# Changes to a minibinder against a DUF1273 protein

The target was a DUF1273 domain-containing protein from Oscillospiraceae.

Target sequence: MQEKGCTFFGHRDSPPSIRPQLKALLMELVERQGVTTFYVGNHGAFDAMAAGVLRELKLLYPEISYTVVLAYMPRRPEDGGPHTMLPEGVEKVPKRYAICWRNRWMLGHADYVVTYVAHSWGGAARFANEARKQGKTVYNLWREE

Starting minibinder: SEAIKQLLFEQDMHLDQLDHDLSVLEPGSPEWNRKRQAKANITALEKEVARKFEAGTMTDAELQAAKALFAYFAQ

Modelled complex:
Amino acid sequence: MQEKGCTFFGHRDSPPSIRPQLKALLMELVERQGVTTFYVGNHGAFDAMAAGVLRELKLLYPEISYTVVLAYMPRRPEDGGPHTMLPEGVEKVPKRYAICWRNRWMLGHADYVVTYVAHSWGGAARFANEARKQGKTVYNLWREE
Amino acid sequence: SEAIKQLLFEQDMHLDQLDHDLSVLEPGSPEWNRKRQAKANITALEKEVARKFEAGTMTDAELQAAKALFAYFAQ
């Protein structure tokens, strides 16, 4: 079976209240869609939440893997850790565009994209739209009340 | 308009860069303090620009002024 990947784009101030829905969705992706590989960033509340959920899921599904994809070289070796990587070429882009390069790398290695996009502007909205244009399967966790 | 959305996207990426810089700089250092203030100013202006964008009330003159002010805060 070909490995299927998943990545994440959400607003930097995503509320912690969505965590149960995020966990339920990721469990469904593992169990029903065969997702084995996750790529998550390290900036903002959504990324932190997703990484925390993935650590829990690794205990439930030891066969999955997740990687924190960095945009910047770690300052100290211990800040990199064994679950981190730098995408190819990121060292050659201007510093203010490194996050964008990292996000495009993650998108290119994903079949599924889990988002928290509550408004049409900003980075998460841009990459969610790009994912849809590329034909990725996008699940947005934001809901109108 | 697409110009306003592009401006907001660029500032969102800049805020991510500032968050990284603040995480590696010595707290209280001159550079840390300067970047902390830049983040605060850019965040506040981004919110105001986003409000006008969502309301459809941002004029071309206001857009150019916001661009200049974002550039000033980035110094």
């Amino acid at each position: 079976m070909q490995e299927k990947g998943c990545t994440f784009f959400g607003h930097r101030d995503s509320p912690p209240s969505i965590r149960p829905q995020l966990k339920a969705l990721l469990m469904e992706l593992v169990e029903r869609q065969g997702v084995t590989t996750f790529y998550v960033g390290n900036h903002g509340a959504f990324d932190a939440m997703a990484a925390g959920v993935l650590r829990e899921l690794k205990l439930l599904y030891p066969e999955i893997s997740y990687t924190v994809v960095l945009a910047y070289m770690p300052r100290r070796p211990e800040d990199g850790g064994p679950h981190t990587m730098l995408p190819e070429g990121v060292e050659k882009v201007p510093k203010r565009y490194a996050i964008c390069w990292r996000n495009r790398w993650m998108l290119g290695h994903a079949d599924y994209v889990v988002t928290y996009v509550a408004h049409s502007w900003g980075g998460a909205a841009r990459f969610a739209n790009e994912a849809r244009k590329q034909g990725k399967t996008v699940y947005n966790l934001w809901r109108e009340e | 308009s697409e110009a306003i959305k592009q401006l907001l996207f660029e500032q969102d990426m800049h805020l991510d860069q500032l968050d990284h810089d603040l995480s590696v700089l010595e707290p209280g250092s001159p550079e840390w303090n300067r970047k902390r203030q830049a983040k605060a100013n850019i965040t506040a202006l981004e919110k105001e620009v986003a409000r006008k964008f969502e309301a459809g009330t941002m004029t071309d003159a206001e857009l150019q002024a916001a661009k200049a002010l974002f550039a000033y805060f980035a110094q």

All structures and effects on binding described here were predicted computationally, not measured at the bench.

## Helix 1 and target R12

The first variant, D12Q+A50F, was predicted to destabilize the complex greatly relative to the starting design. Binder D12, on helix 1, had made a salt bridge and a backbone hydrogen bond with target R12, rested against G122 and hydrogen-bonded to the backbone of G123. Binder A50, on helix 2, had sat against target W121. The variant could not be placed reliably, and either the lost charge or the added bulk may have been responsible.

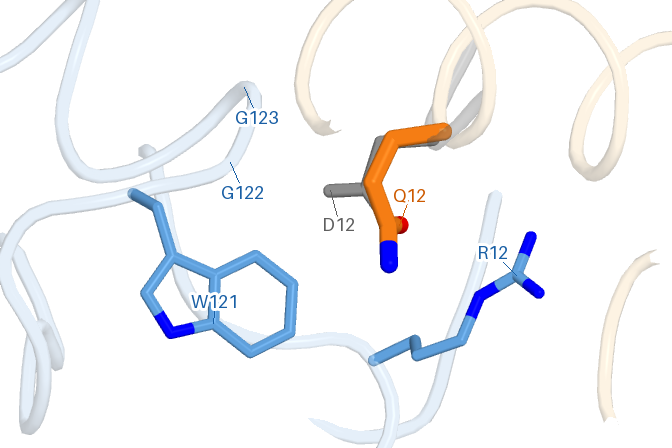
D12Q is shown with the old side chain in gray, the new one in orange, and target R12, W121, G122 and G123 in blue. Here and below, any dashes link polar atoms that lie close in one sampled model; the text counts only contacts that most of the models share.

D16K+N41D also brought a large predicted destabilization. Binder D16 had paired with target R12 and leaned on I99, whereas binder N41, on helix 2, had no lasting contact. No dependable binding mode emerged, plausibly because lysine put a positive charge beside the arginine.

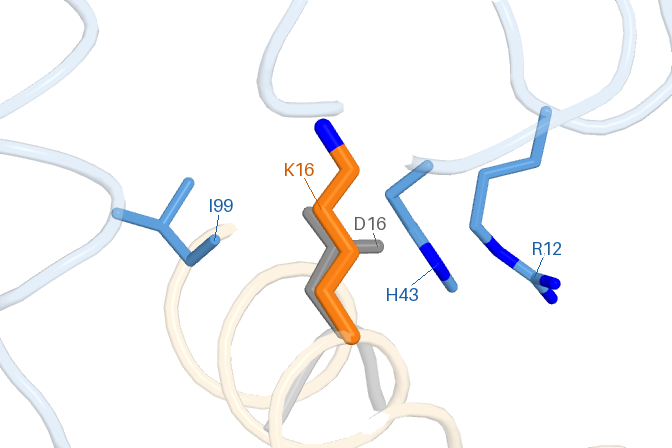
D16K is shown with target R12, H43 and I99.

With D12Q+D21Q, the modelled complex was again strongly destabilized. The changes neutralized the helix 1 aspartates that had paired with target R12 and K95, respectively, and the binder's position became uncertain. Glutamine can hydrogen-bond, but it is longer than aspartate and cannot replace a salt bridge.

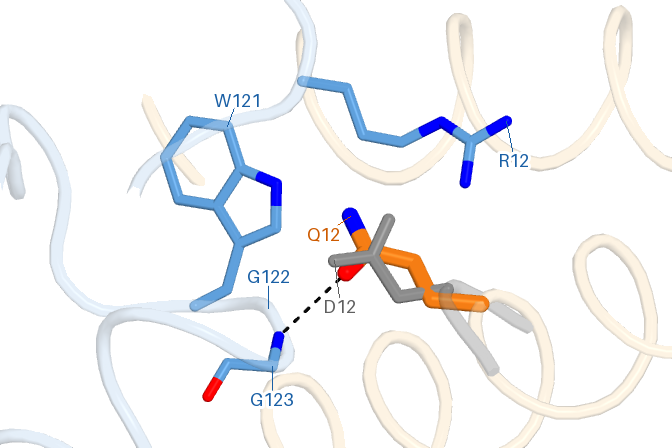
D12Q appears beside target R12, W121, G122 and G123.

K5Q+D12W was predicted to destabilize the complex severely. Binder K5 had only grazed target S120 and R126, so I suspect the exchange of the closely engaged D12 for a bulky indole mattered more. The variant had no trustworthy pose in which to check this.

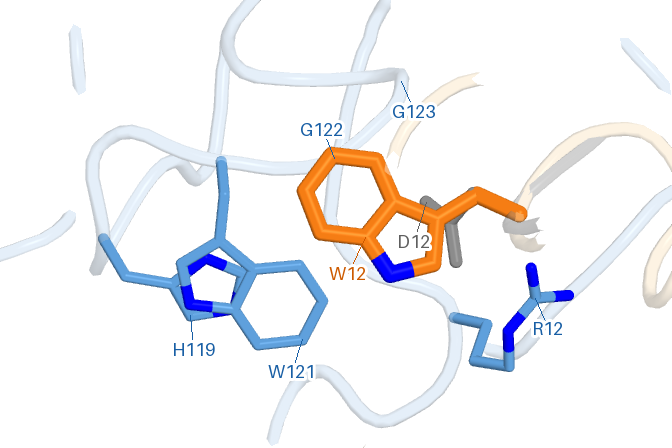
D12W is laid onto the earlier design's pose, near target R12, H119, W121, G122 and G123.

D12Y+H20F destabilized the predicted complex too. Binder Y12 gave up the interactions with target R12, instead lying against I99 and G123 and hydrogen-bonding to N103. Further along helix 1, F20 kept the histidine's contact with target Y72 and also reached K95. A large ring could thus be accommodated at binder position 12, but the new contacts apparently did not make up for what was lost.

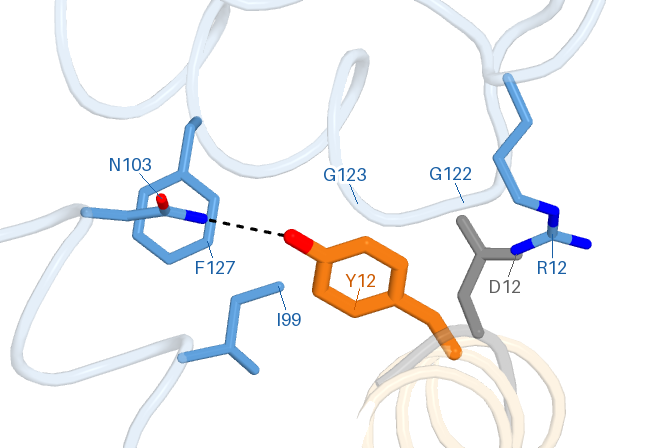
D12Y is drawn among target R12, I99, N103, G122, G123 and F127.

## Around target R126, W121 and K95

Q6L+E46D was predicted to destabilize the complex relative to the starting design, still the running best. Binder Q6, early in helix 1, had hydrogen-bonded to target R126, which the nonpolar leucine merely brushed. On helix 2, shortening E46 to aspartate removed its contact with target W121. Either loss could account for the result.

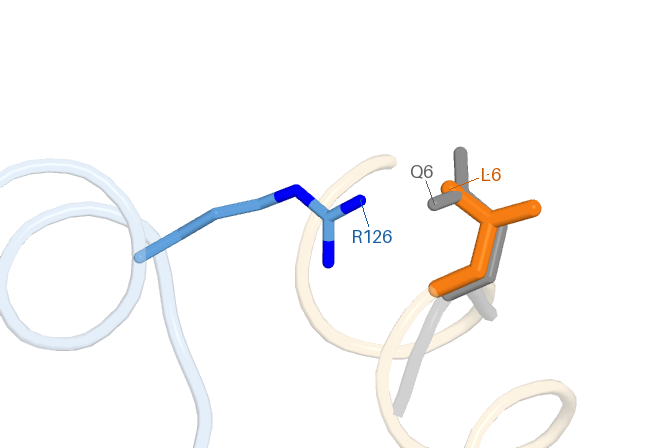
Q6L is shown next to target R126.

A large predicted destabilization followed from M13D+Q17E. Binder M13, in the middle of helix 1, had nestled against target I99 and C100, while aspartate only skimmed R96 and C100. Binder E17 stayed against target K95 and gained a salt bridge to R96, but binder Q6 lost its hydrogen bond to target R126, and binder F9 lost target F127. Putting a short, charged group on a hydrophobic patch probably cost more than the new ion pair returned.

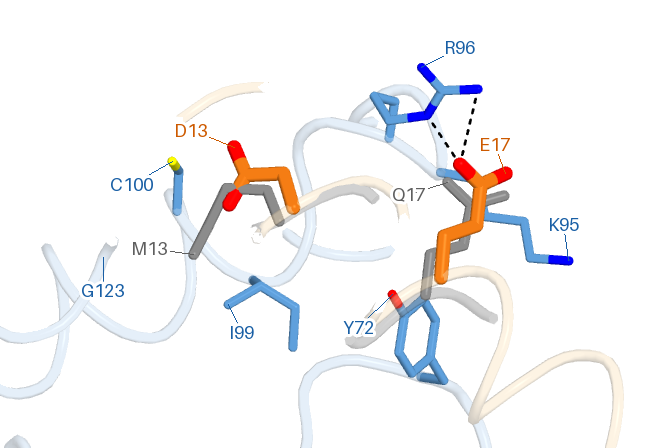
M13D+Q17E is shown with target Y72, K95, R96, I99 and C100.

Q6D+A50W was computed to destabilize the complex. Binder D6 formed a salt bridge with target R126, and binder W50 still met target W121. However, binder F53 lost its packing against that tryptophan, binder E54 lost its hydrogen bond to it, and binder M13 came away from target I99. My reading is that the large side chain at position 50 kept its helix 2 neighbours from the target.

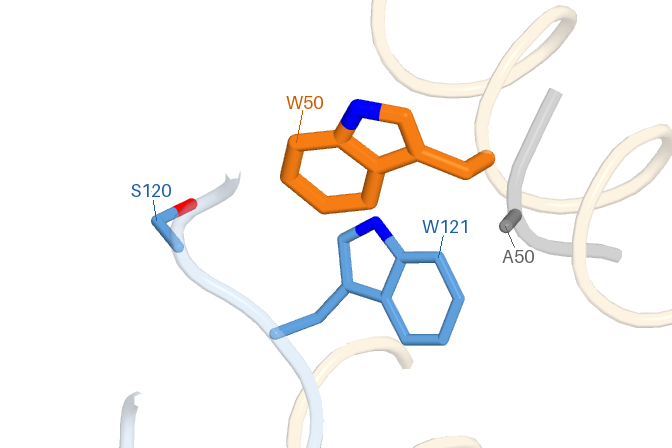
A50W appears with target S120 and W121.

For Q17S+F53A, the prediction was likewise a destabilized complex. Binder Q17 had lain along target K95, whereas serine made only glancing contact with Y72, K95 and R96. Binder A53 no longer reached target W121, and binder M13 shifted from target I99 and C100 to Y97. Both changes trimmed away packing surface, which may explain the decline.

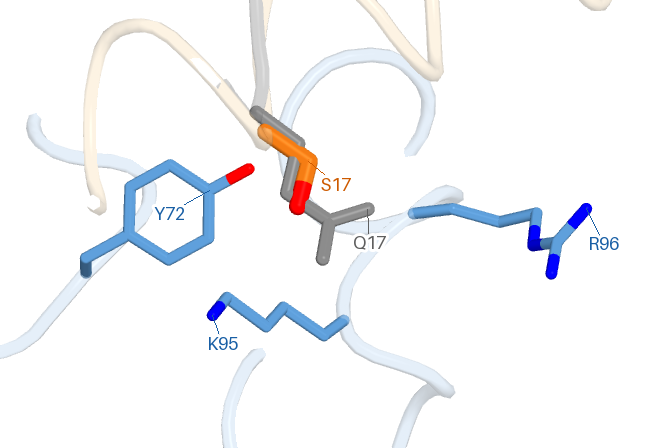
Q17S is drawn with target Y72, K95 and R96.

H20V+A50F was predicted to destabilize the complex sharply. Binder H20 had rested on target Y72, and binder A50 on target W121, but the variant had no reliable placement. Valine lacks the reach and flat face of histidine, and phenylalanine may again have been too large for position 50.

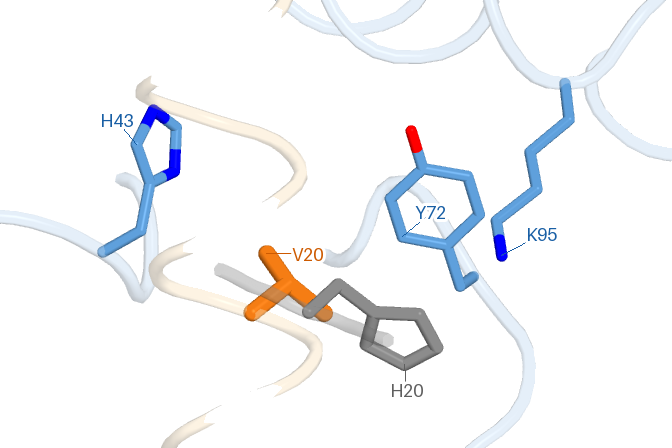
H20V is shown near target H43, Y72 and K95.

H20R+E54W also heavily destabilized the modelled complex. It replaced the binder's ring against target Y72 with a long cation, and its hydrogen-bond partner for target W121 with a bulky aromatic group. The resulting pose was too uncertain to show which mattered more.

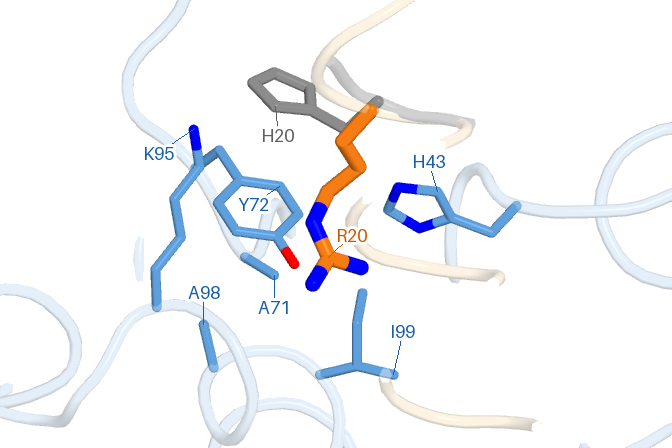
H20R is laid onto the earlier design's pose, among target H43, Y72, K95 and I99.

## Target R96 and the face of helix 1

A3P+F70Y was predicted to stabilize the complex and became the running best, so both changes were carried forward. Binder position 3, at the start of helix 1, had no persistent target contact before or after, and Y70 on helix 3 only just reached target R96, which F70 had not engaged. Elsewhere, binder H14 gained packing and binder Q17 a hydrogen bond with target R96, and binder E54 settled against target W121, although binder M13 lost target I99. Proline is often comfortable in a helix's first turn, and the benefit may have been indirect, but the contacts do not assign it to either change.

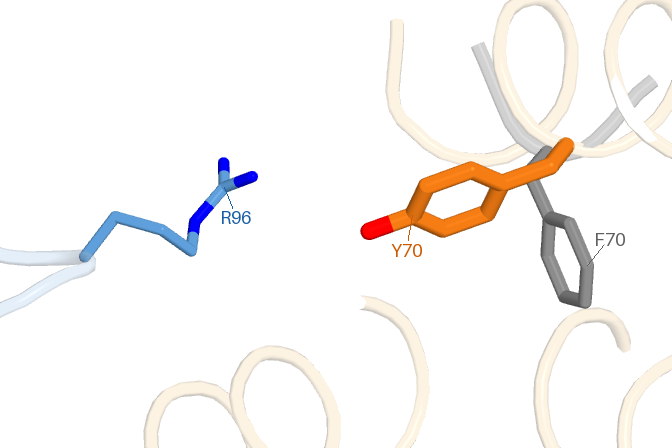
F70Y is shown beside target R96.

Against this new running best, D12T+V24Y was predicted to destabilize the complex greatly. Binder T12 kept only faint contact with target R12 and the W121 to G123 loop. Binder Y24 lost the valine's backbone hydrogen bond to target R75, but spread over R75, R76 and D79 and hydrogen-bonded to D79. The broader contact at this end of helix 1 seemingly could not offset the loss of the aspartate.

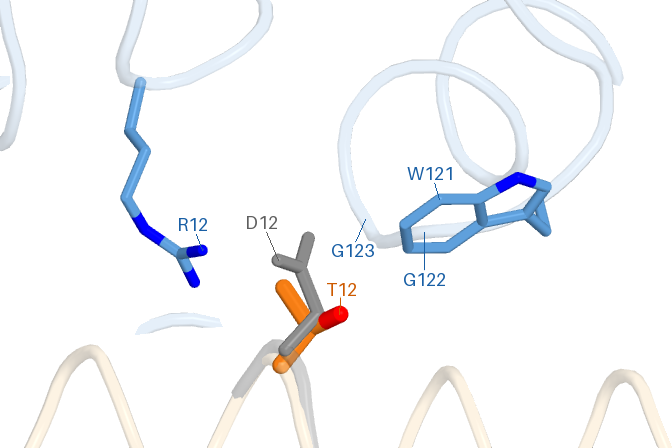
D12T appears with target R12, W121, G122 and G123.

L8G+M13F left the computed complex strongly destabilized. Binder L8 had covered part of target W121, and binder M13 had touched target C100; the variant had no credible docked arrangement. Glycine removes the side chain and tends to loosen a helix, while a rigid phenyl ring may not fit where methionine did.

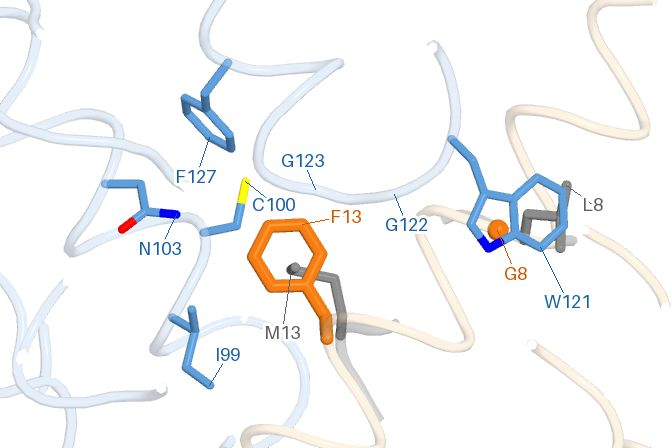
L8G+M13F is drawn with target I99, C100, N103, W121 and F127.

Q6E+H14F was predicted to stabilize the complex, and both changes joined A3P+F70Y in the running best. Binder Q6 had by then been in only marginal contact with target R126, whereas E6 made a salt bridge to it. Binder F14 let go of target R96, and the recently gained hydrogen bond of binder Q17 and packing of binder E54 disappeared. In exchange, binder M13 regained target I99 and binder L15 met target R12. The salt bridge is an appealing explanation, but it was not tested alone, and the one made by D6 had not been enough in Q6D+A50W.

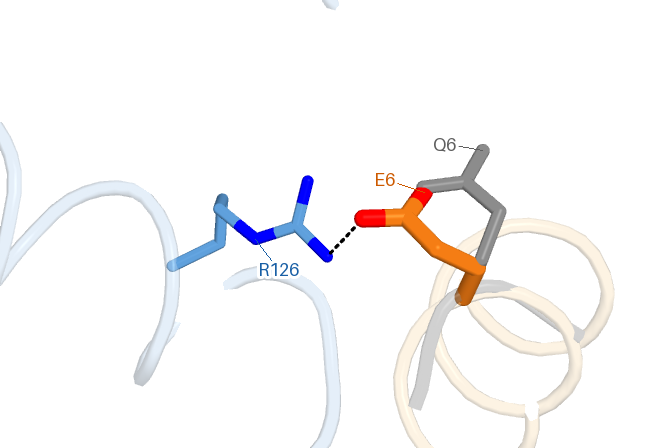
Q6E is shown with target R126.

## The target surface from R126 to C100

E6R+D21G destabilized the predicted complex relative to that running best. Binder R6 hardly engaged target R126, as expected for like charges, and binder G21 had no side chain to pair with target K95. Losing salt bridges toward both ends of helix 1 was the likely cause, though glycine may also have weakened the helix.

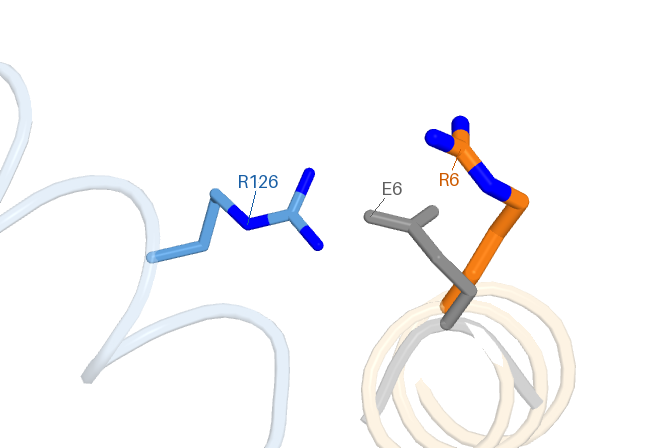
E6R appears beside target R126.

With F9L+A50L, the predicted destabilization was large. Binder F9 had fitted among target C100, G123, R126 and F127, and binder A50 had lain against target W121. The variant could not be positioned with confidence. Leucine may have underfilled the first site, crowded the second, or both.

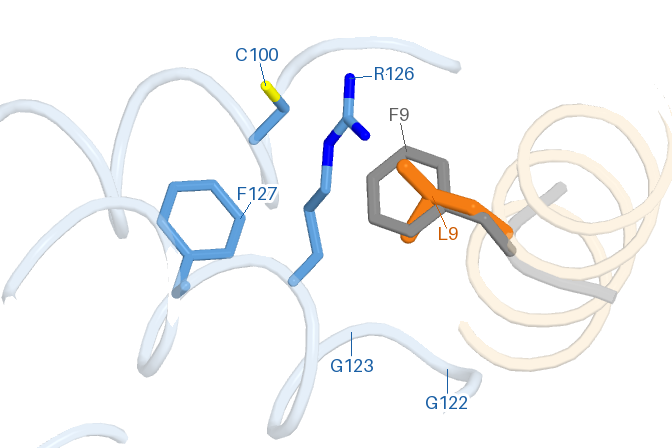
F9L is drawn among target C100, G122, G123, R126 and F127.

M13I+A55N was predicted to leave the stability of the complex essentially unchanged, and was not carried forward. Binder I13 lay against target I99 and C100 as methionine had, and binder D16 picked up target H43. Position 55, on helix 2, made no regular target contact in either form. The patch under binder position 13 therefore seemed to accept another aliphatic side chain of similar size.

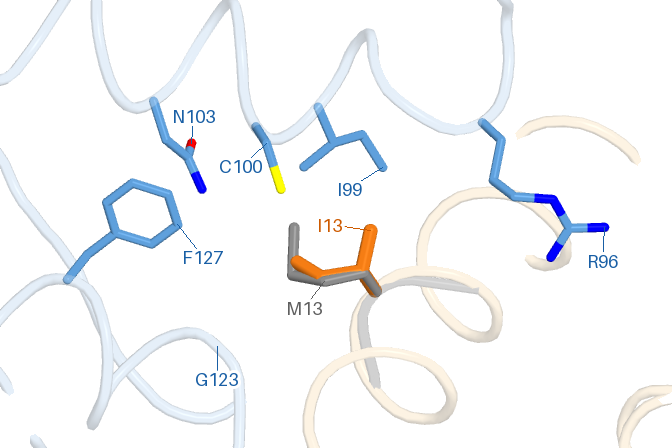
M13I is shown with target R96, I99, C100, N103 and F127.

E6S+F9I was predicted to destabilize the complex severely. Binder S6 lost the salt bridge to target R126, and binder I9 touched target G122 and R126 but no longer C100, G123 or F127. New contacts elsewhere, including a salt bridge from binder E10 to target R96, did not compensate. As with leucine, the smaller side chain probably could not stand in for the ring at position 9, although the lost charge may have contributed.

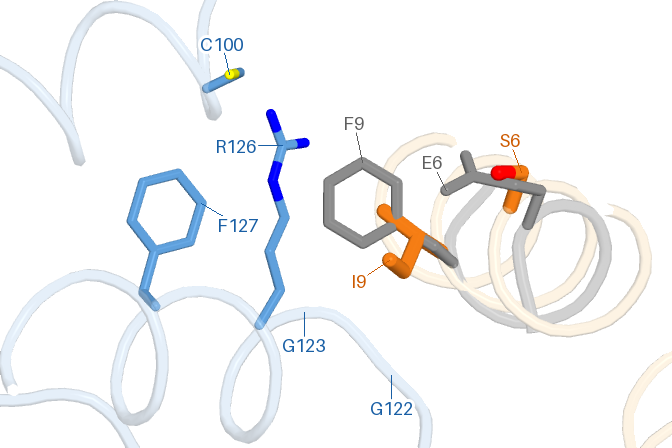
E6S+F9I appears with target C100, G122, G123, R126 and F127.

## The whole interface

The best design overall carried A3P+Q6E+H14F+F70Y. Together these changes were predicted to stabilize the complex greatly relative to the start, and the interface was modelled with confidence.

Final minibinder: SEPIKELLFEQDMFLDQLDHDLSVLEPGSPEWNRKRQAKANITALEKEVARKFEAGTMTDAELQAAKALYAYFAQ

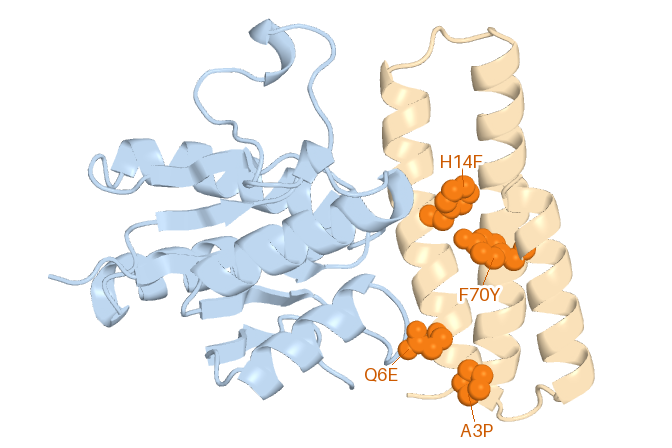
The whole final complex is shown with the target in pale blue, the binder in pale orange and the side chains that differ from the start as orange spheres.

Because changes always came in pairs, the preferences of single positions remain inferences. The predictions favored an acidic helix 1 facing the target's basic residues: binder D12, D16 and D19 around target R12, binder E6 at target R126, and binder D21 at target K95. Aspartate suited binder position 12, where it engaged both the arginine and the neighbouring target backbone, and every variant that replaced it fared worse.

Between those charges, the predictions favored phenylalanine at binder position 9 against target F127, and methionine or isoleucine at binder position 13 against target I99 and C100. Binder Q17, H20 and V24 continued the interface over target K95, Y72 and R75, respectively. Target W121 was best surrounded by binder L8, E46, F53 and E54, with a small alanine at position 50.

The predictions argued against positive charge at binder positions 6 and 16, an acid at 13, larger side chains at 50, and cutting back the packing residues at 8, 9 and 53. They favored keeping these central contacts intact and refining around their edges.